Designing an antibody Fv against a Pam3 gp18 domain protein

The target is a cyanophage baseplate Pam3 plug gp18 domain-containing protein: MSVWYLKSGEDVDVTYTVVLEGNTYDLRLKWIDRDESWQAYIGITGEDPSASFKITNGFDLLRPYKYMDGVPNGSLYAIDLVAIWGRVDYDNFGIDKRYRLVYFDSTETVTL

The starting antibody Fv, numbered sequentially along each chain: VH: EVQLVQSGAEVKKPGASVKVSCKASGYTSTLFFMYWVRQAPGQGLEWIGEIFSGDDDTNFNEKFKSRATLTVDTSTSTAYLELSSLRSEDTAVYYCARDTYFTYWGQGTLVTVSS VL: DIQMTQSPSSLSASVGDRVTITCKASQNILIELAWFQQKPGKAPKGLIRSATTLQSGVPSRFSGSGSGTDFTLTISSLQPEDFATYYCQQHYRSPYTFGQGTKVEIK

This is the structural model for those sequences.
């Protein structure tokens, strides 16, 4: 696991510069009140986002965007640390929270 | 070539509204944040807010939240800022900017509010 | 909101001088800091992104450094075209606040 979490903290709208598999990306995480969900925006640093998606648990969030320019080739998950019925929500997403965002390099096999 | 072209200068009375347009050209992506910034004469830069073209979600500086409206028409690649209940303190140059680091800026739109 | 404080507010320098402008954030913003140049009557122009990365077309005499709360823009050898006002801006958290600006004047 080359990258296993991204910090979200108590911020409702934060941008990170991250290096994933040798490329530098901008990753924005934003709480959308209207949709009651966390949204992610990812692209090559300094460019418009190449993908935008709702953060949900249970599947690779990057799977619909594989092989697109500006999207890393690995997998991205909101990992459920409690393993009970639930969903990603306002108060439960972040580094020290029930759901944490984790990136796995394209060479890793992910079993959840 | 990437360009942001804004609408022309406006003169308004207190209490009126103004709508500034920002047309993007030379872009291949329809997914973007459009940012709005203003600068009063002789003053610094002030971030107003933003809109995401994918879902029209907005964020505002609290100072403007009750009076500002942001929209995007993706069919024309044009973003709009509307500011209502204008005051003399709203006299400024209004800029649109695009991408995370505000790499591309419009030329600015002077809005003058005077009685 | 994250406050951005620039120092100095203004300075006078000669062509060829080394100029240093500082920017302090009220809280840790990692490396999410940009620098802009603005000439009178013009829109701001991006110089530096992510604290240290030079924007395309910006002369190599410009450089940025710092992380966390303390950041610096340096012009290694001031040119006549560099007199302008310079702004820092944080991109860590909305609202994306600017410093108050630093006016660089040629003696």
């Amino acid at each position: 696991m080359s990258v296993w979490y991204l910090k979200s903290g108590e911020d409702v709208d934060v941008t990170y510069t991250v290096v994933l598999e040798g490329n530098t990306y901008d990753l924005r995480l934003k709480w959308i009140d209207r949709d009651e969900s966390w949204q992610a925006y990812i692209g090559i640093t300094g460019e418009d986002p190449s993908a935008s998606f709702k953060i949900t648990n249970g599947f690779d969030l990057l799977r619909p965007y594989k092989y697109m320019d500006g999207v890393p080739n690995g997998s991205l998950y909101a990992i459920d640390l409690v393993a009970i019925w639930g969903r990603v929500d306002y108060d439960n997403f972040g580094i020290d929270k029930r759901y944490r965002l984790v990136y796995f390099d394209s060479t890793e096999t992910v079993t959840l | 070539e990437v360009q942001l072209v804004q609408s022309g200068a406006e003169v308004k009375k207190p209490g009126a509204s103004v709508k500034v347009s920002c047309k993007a050209s030379g872009y291949t992506s329809t997914l973007f944040f459009m940012y709005w910034v203003r600068q009063a004469p002789g003053q610094g830069l002030e971030w107003i807010g933003e809109i995401f073209s994918g879902d029209d979600d907005t964020n505002f500086n609290e100072k403007f939240k009750s009076r500002a409206t942001l929209t995007v028409d993706t069919s024309t690649s044009t973003a709009y800022l509307e500011l209502s209940s204008l005051r003399s303190e709203d006299t400024a140059v209004y800029y649109c900017a695009r991408d995370t680091y505000f790499t591309y800026w419009g030329q600015g739109t002077l809005v003058t509010v005077s009685s | 909101d994250i406050q951005m404080t620039q120092s100095p507010s203004s300075l006078s320098a000669s062509v060829g001088d080394r100029v240093t402008i500082t920017c302090k954030a009220s809280q840790n913003i990692l490396i999410e800091l940009a620098w802009f140049q603005q000439k009178p009557g013009k829109a701001p122009k991006g110089l530096i992104r992510s604290a240290t990365t030079l924007q395309s077309g910006v002369p190599s005499r410009f450089s940025g450094s710092g992380s966390g709360t303390d950041f610096t823009l340096t012009i290694s050898s001031l040119q006549p075209e560099d007199f302008a006002t310079y702004y820092c801006q944080q991109h860590y958290r909305s609202p994306y606040t600017f410093g108050q600006g630093t006016k660089v004047e040629i003696k």

Every structure here, and every verdict on whether a swap helps binding, hurts it or leaves it alone, is computed rather than measured.

Trial 1. The starting Fv, our first template, receives heavy-chain Y27Q in CDR-H1 and light-chain Y96I in CDR-L3. Y27 only grazes target D48, while Y96 hydrogen-bonds to target R28. Predicted binding is about the same, so the template stays. Neither new residue keeps a steady contact, though light-chain S94 gains a backbone hydrogen bond with target D13. Both tyrosines appear dispensable, perhaps because nearby contacts compensate.

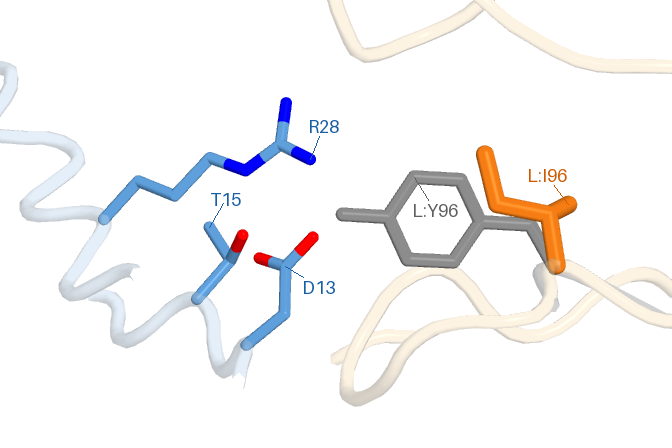
Light-chain Y96I beside target D13, T15 and R28, with the old side chain in gray, the new one in orange and target residues in blue. Dashes in these pictures mark polar contacts in a single prediction; the discussion ignores those that don't recur across predictions.

Trial 2. Heavy-chain D57F/T100Q alters CDR-H2 and CDR-H3. D57 forms salt bridges with target K30 and R34 and rests against I32, while T100 brushes target D26. Predicted binding is much weaker, and both swaps are dropped. The variant has no reliable pose to inspect. Replacing a carboxylate with a bulky ring beside positive charges is a plausible cause, but T100Q may contribute.

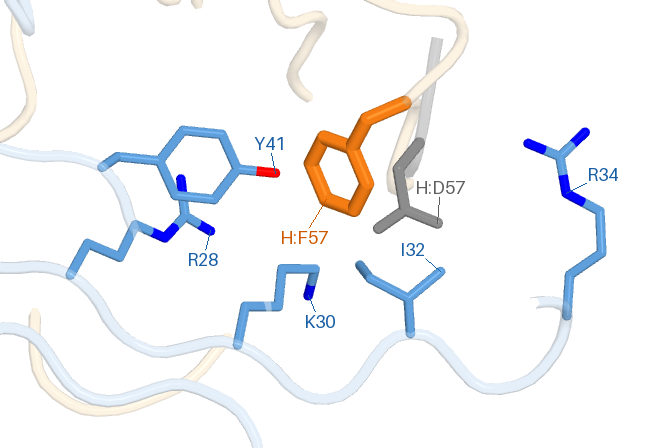
Heavy-chain D57F with target R28, K30, I32, R34 and Y41.

Trial 3. Heavy-chain R98D/D99H changes neighbors in CDR-H3. R98 makes a salt bridge with target D48, and D99 lies at the edge of target G46, E47 and D48. The pair weakens predicted binding and is discarded. The Fv cannot be placed with confidence, but an aspartate at 98 would be expected to repel the acid that arginine attracted.

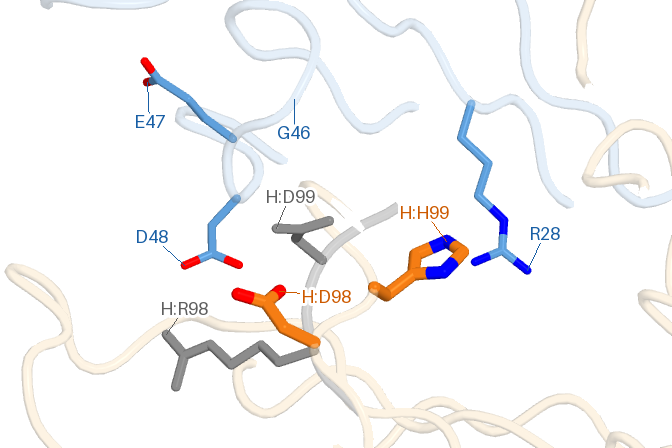
Heavy-chain R98D/D99H laid onto the template's pose, with target R28, G46, E47 and D48.

Trial 4. Heavy-chain D99G is paired with light-chain L30Y in CDR-L1. D99 skims the target's G46 to D48 loop, and L30 leans on target Y16. Predicted binding is stronger, and this variant becomes the template. Y30 now lies against target K7. G99 still hardly meets the loop, but neighboring heavy-chain T100 gains a backbone hydrogen bond with target G46. Removing a negative charge near E47 and D48 may let CDR-H3 settle there, although either swap could account for the gain.

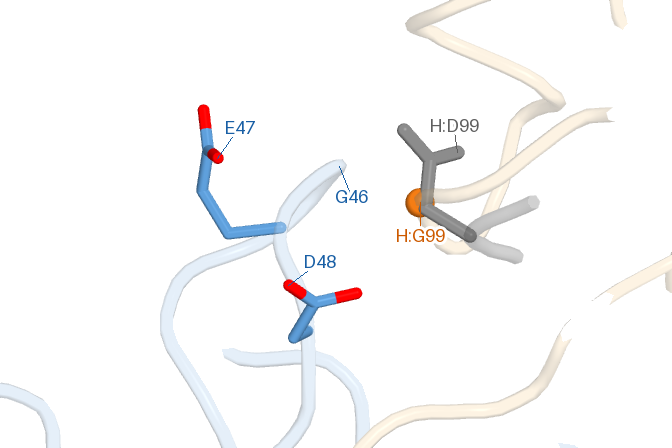
Heavy-chain D99G beside target G46, E47 and D48.

Trial 5. The swaps are heavy-chain F33L in CDR-H1 and light-chain Y96R. F33 nestles against target R28, Y41 and P49, while Y96 now has only glancing contact with target D13, T15 and R28. Predicted binding comes out far weaker, so neither is kept. With no dependable pose, the cause is uncertain: leucine may fit poorly where a flat ring sat, or the new arginine may repel target R28.

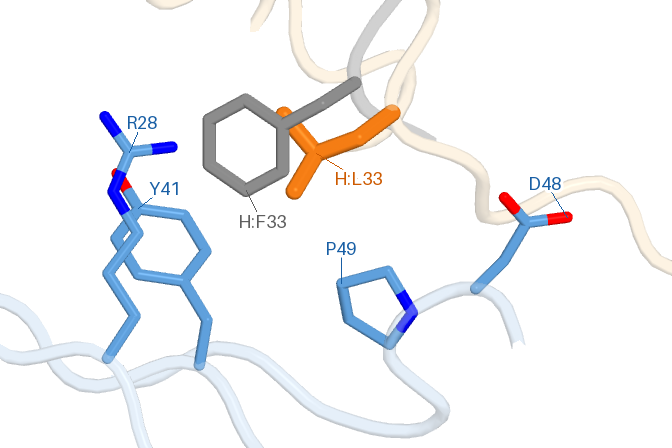
Heavy-chain F33L among target R28, Y41, D48 and P49.

Trial 6. Light-chain E32D/R93G shortens side chains in CDR-L1 and CDR-L3. E32 contacts target Y16 and T17, hydrogen-bonding to the latter's side chain and backbone, and R93 forms a salt bridge with target D11. The result is weaker predicted binding, and the template stands. D32 merely grazes target T15, as G93 does target D13. The likely cost is giving up polar contacts with nothing in their place, and glycine may also loosen its loop.

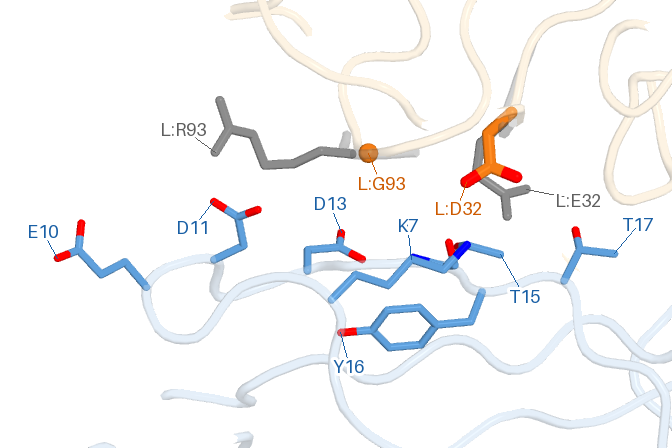
Light-chain E32D/R93G with target residues including D11, D13, T15, Y16 and T17.

Trial 7. Heavy-chain F52G/Y101I replaces aromatic residues in CDR-H2 and CDR-H3. F52 sits against target Y41 and S52, and Y101 hydrogen-bonds to target T17. Predicted binding hardly moves, and the swaps are not adopted. G52 has no lasting contact, while I101 rests on target G46. Heavy-chain L31 picks up packing against target Y41, P49 and S52, which may make up for the missing phenylalanine.

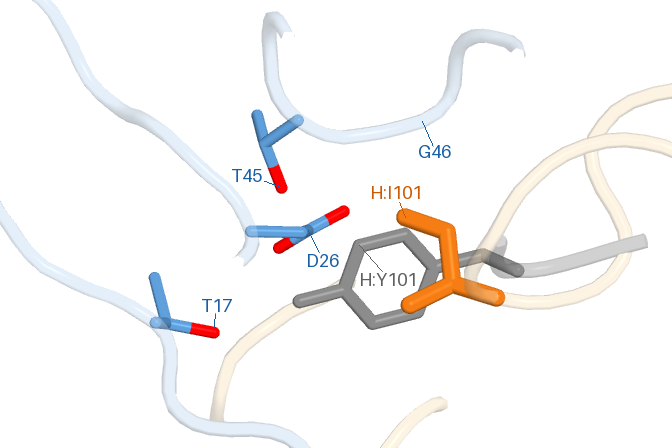
Heavy-chain Y101I near target T17, D26, T45 and G46.

Trial 8. Heavy-chain D55E/D57P falls within CDR-H2. D55 only just reaches target R34, and D57 holds a salt bridge with target K30. Predicted binding is essentially unchanged, so the template is retained. E55 and P57 make hydrogen bonds involving their backbones with R34 and K30 respectively, and the proline also meets target I32. A charge at 57 therefore seems optional when the loop can engage this basic patch another way.

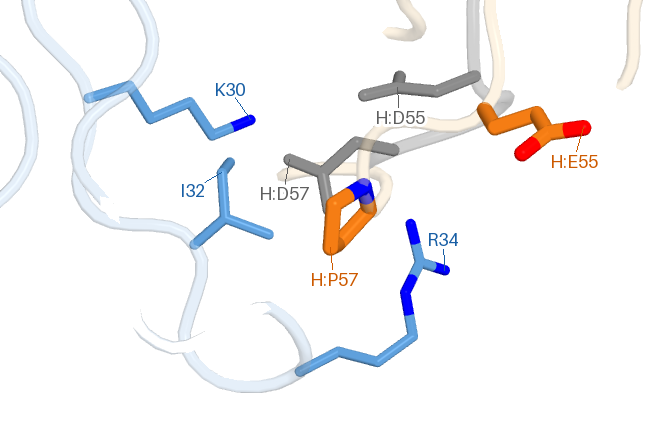
Heavy-chain D55E/D57P with target K30, I32 and R34.

Trial 9. Heavy-chain Y27N/R98A revisits CDR-H1 and CDR-H3. Y27 has no steady partner on the target, whereas R98 pairs with target D48. Much weaker predicted binding follows, and the variant is set aside. No trustworthy pose emerges. Since position 27 accepted a similar amide in trial 1, the loss of the arginine and its salt bridge is the likelier cause.

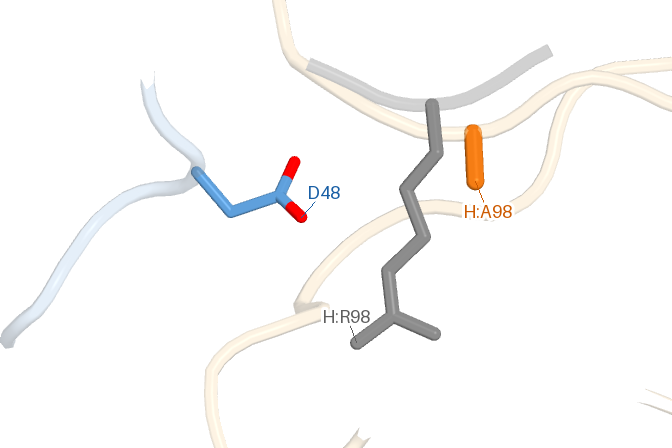
Heavy-chain R98A beside target D48.

Trial 10. Heavy-chain Y104T in CDR-H3 comes with light-chain Y30E. Y104 touches and hydrogen-bonds to target E47, and Y30 lies along target K7. Predicted binding holds about level, leaving the template as it is. T104 loses hold of the target, while E30 forms a salt bridge with K7 but also sits near the negative target E10. The new attraction may roughly offset that repulsion and the lost contact.

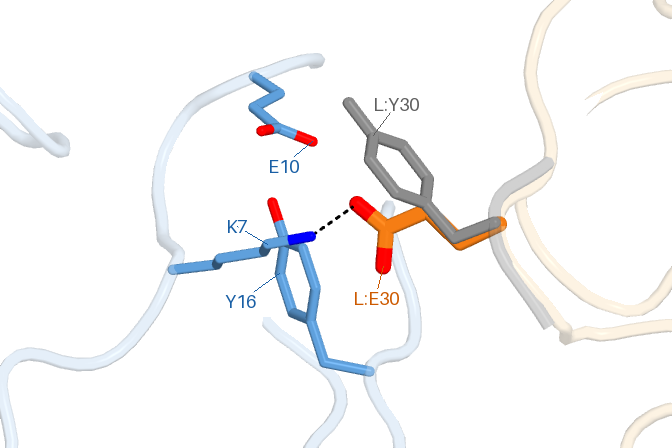
Light-chain Y30E with target K7, E10 and Y16.

Trial 11. Heavy-chain F33I is combined with light-chain R49Y, a framework swap. F33 contacts target R28, Y41 and P49, and R49 both presses against and hydrogen-bonds to target T45. Predicted binding is weaker, and neither swap is carried forward. I33 scarcely reaches the ring's former partners, and Y49 keeps the packing without the hydrogen bond. Together with trial 5, this suggests that an aliphatic side chain cannot replace the ring at 33, though neither trial isolates that position.

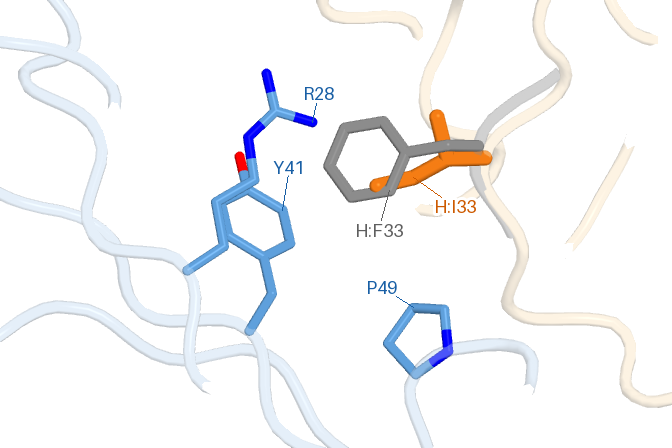
Heavy-chain F33I with target R28, Y41 and P49.

Trial 12. Light-chain R49K/Y92D edits the framework and CDR-L3. R49 engages target T45, while Y92 hydrogen-bonds to target D11, covers V14 and pairs backbone to backbone with T15. There is no clear change in predicted binding, and the template stays. K49 still meets T45, now bonding to its backbone, and D92 retains only the backbone bond to T15. That bond needs no particular side chain, which may explain the tolerance.

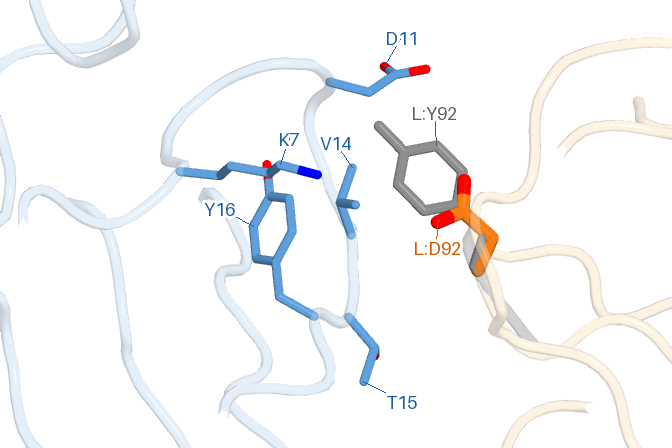
Light-chain Y92D near target K7, D11, V14, T15 and Y16.

Trial 13. Heavy-chain G99K joins light-chain R93N. G99 lightly touches target G46, E47 and D48, and R93 pairs with target D11. Predicted binding turns out weaker, so both are dropped. K99 makes salt bridges with E47 and D48, but heavy-chain T100 loses its packing and backbone bond with G46, and N93 only brushes target D11 and D13. Matching charges may not repay disturbing the fit of CDR-H3, although the light-chain swap could also be responsible.

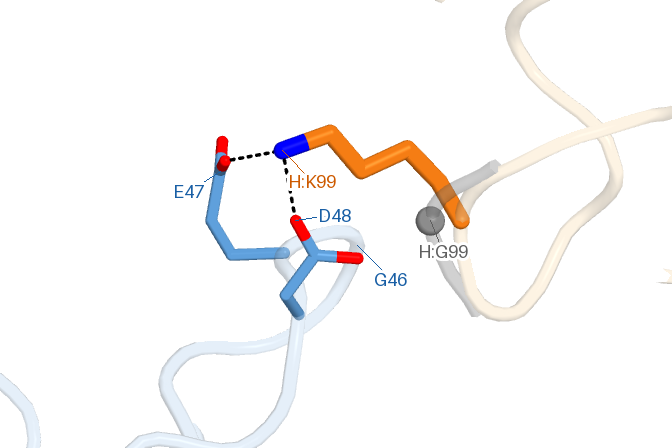
Heavy-chain G99K beside target G46, E47 and D48.

Trial 14. Heavy-chain R98V is tried with light-chain I31L in CDR-L1. R98 supplies the salt bridge to target D48, and I31 makes passing contact with target T17. Predicted binding is far weaker, and the template is kept. Neither new residue holds a steady contact, and heavy-chain F33 loses its packing against target P49, even as heavy-chain S29 reaches D48. Every variant lacking R98 has fared worse, which points to the arginine as an anchor.

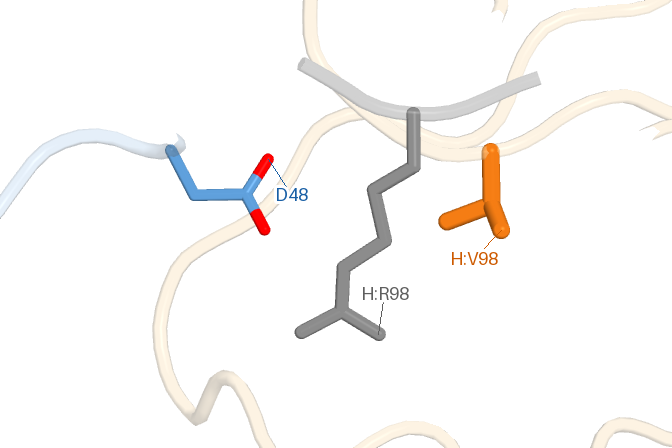
Heavy-chain R98V beside target D48.

Trial 15. Light-chain E32T/R93T puts threonines into CDR-L1 and CDR-L3. E32 touches target Y16 and hydrogen-bonds to T17, while R93 bridges to target D11. The pair gives stronger predicted binding and enters the template. T32 only skims target T15 and T17, but T93 hydrogen-bonds to the backbone of target D13. Light-chain I31 now rests on T17, and heavy-chain T100 rearranges its bonds to reach the backbones of both target G46 and E47. Unlike in trial 6, new contacts replace the lost ones, which may explain the difference.

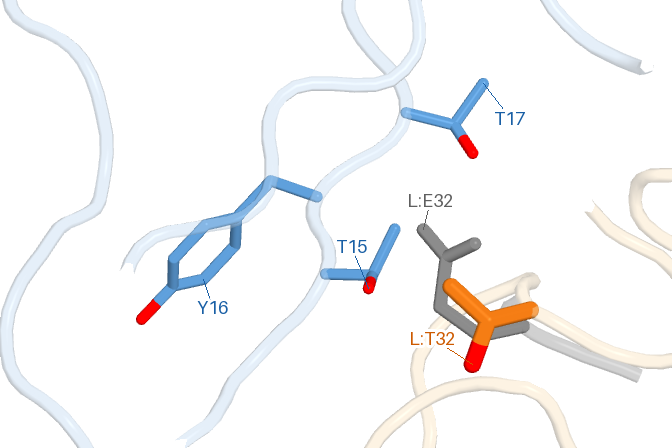
Light-chain E32T with target T15, Y16 and T17.

Trial 16. Heavy-chain E50W in CDR-H2 accompanies light-chain Y96L. E50 forms salt bridges with target R28 and K30 while lying near the like-charged D13, and Y96 grazes target D13, T15 and R28. Predicted binding becomes much weaker, and the swaps are discarded. The complex cannot be modelled confidently. Because isoleucine was tolerated at 96, suspicion falls on the tryptophan, which removes the charge and adds considerable bulk.

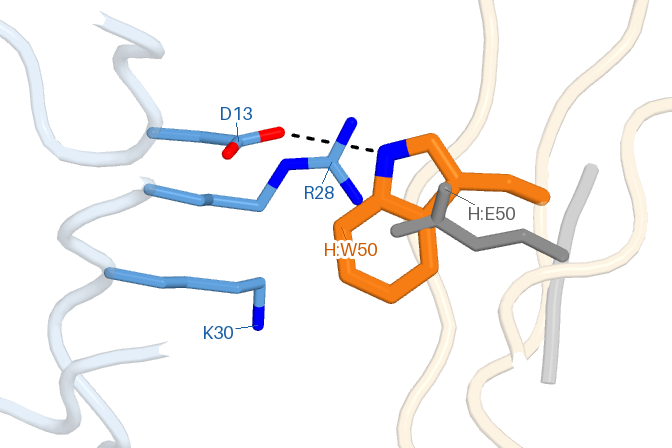
Heavy-chain E50W with target D13, R28 and K30.

The best design is the template from trial 15, carrying heavy-chain D99G and light-chain L30Y/E32T/R93T. Its predicted binding is much stronger than that of the starting Fv, and its interface is modelled with moderate confidence.

Its sequence is: VH: EVQLVQSGAEVKKPGASVKVSCKASGYTSTLFFMYWVRQAPGQGLEWIGEIFSGDDDTNFNEKFKSRATLTVDTSTSTAYLELSSLRSEDTAVYYCARGTYFTYWGQGTLVTVSS VL: DIQMTQSPSSLSASVGDRVTITCKASQNIYITLAWFQQKPGKAPKGLIRSATTLQSGVPSRFSGSGSGTDFTLTISSLQPEDFATYYCQQHYTSPYTFGQGTKVEIK

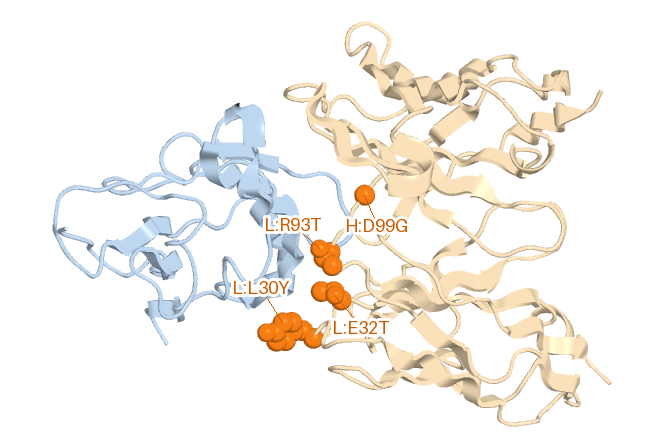
The final complex, with the target in pale blue, the Fv in pale orange and side chains that differ from the start as orange spheres.

The predictions favor a binder built around three heavy-chain residues: an arginine at 98 to pair with target D48, an aromatic ring at 33 to lie against target R28, Y41 and P49, and an acid at 50 to meet target R28 and K30. Swaps always came in pairs, so these assignments are inferences, with R98 the best supported.

Around that core, they favor glycine at heavy-chain 99, where neighboring T100 can hydrogen-bond to the backbone of the target's acidic loop. On the light chain, the preferred combination is tyrosine at 30, against target K7 and E10, with threonines at 32 and 93 along the target strand running from D13 to T17. Heavy-chain 52, 101 and 104 and light-chain 92 each gave up a ring in variants with similar predicted binding, so they appear to leave room for change.

The predictions argue against removing heavy-chain R98, putting an aliphatic residue at heavy-chain 33, or placing bulky aromatics at heavy-chain 50 or 57 beside the target's basic patch. They also caution against shedding light-chain polar contacts without replacements, and against adding salt bridges at the expense of a close backbone fit.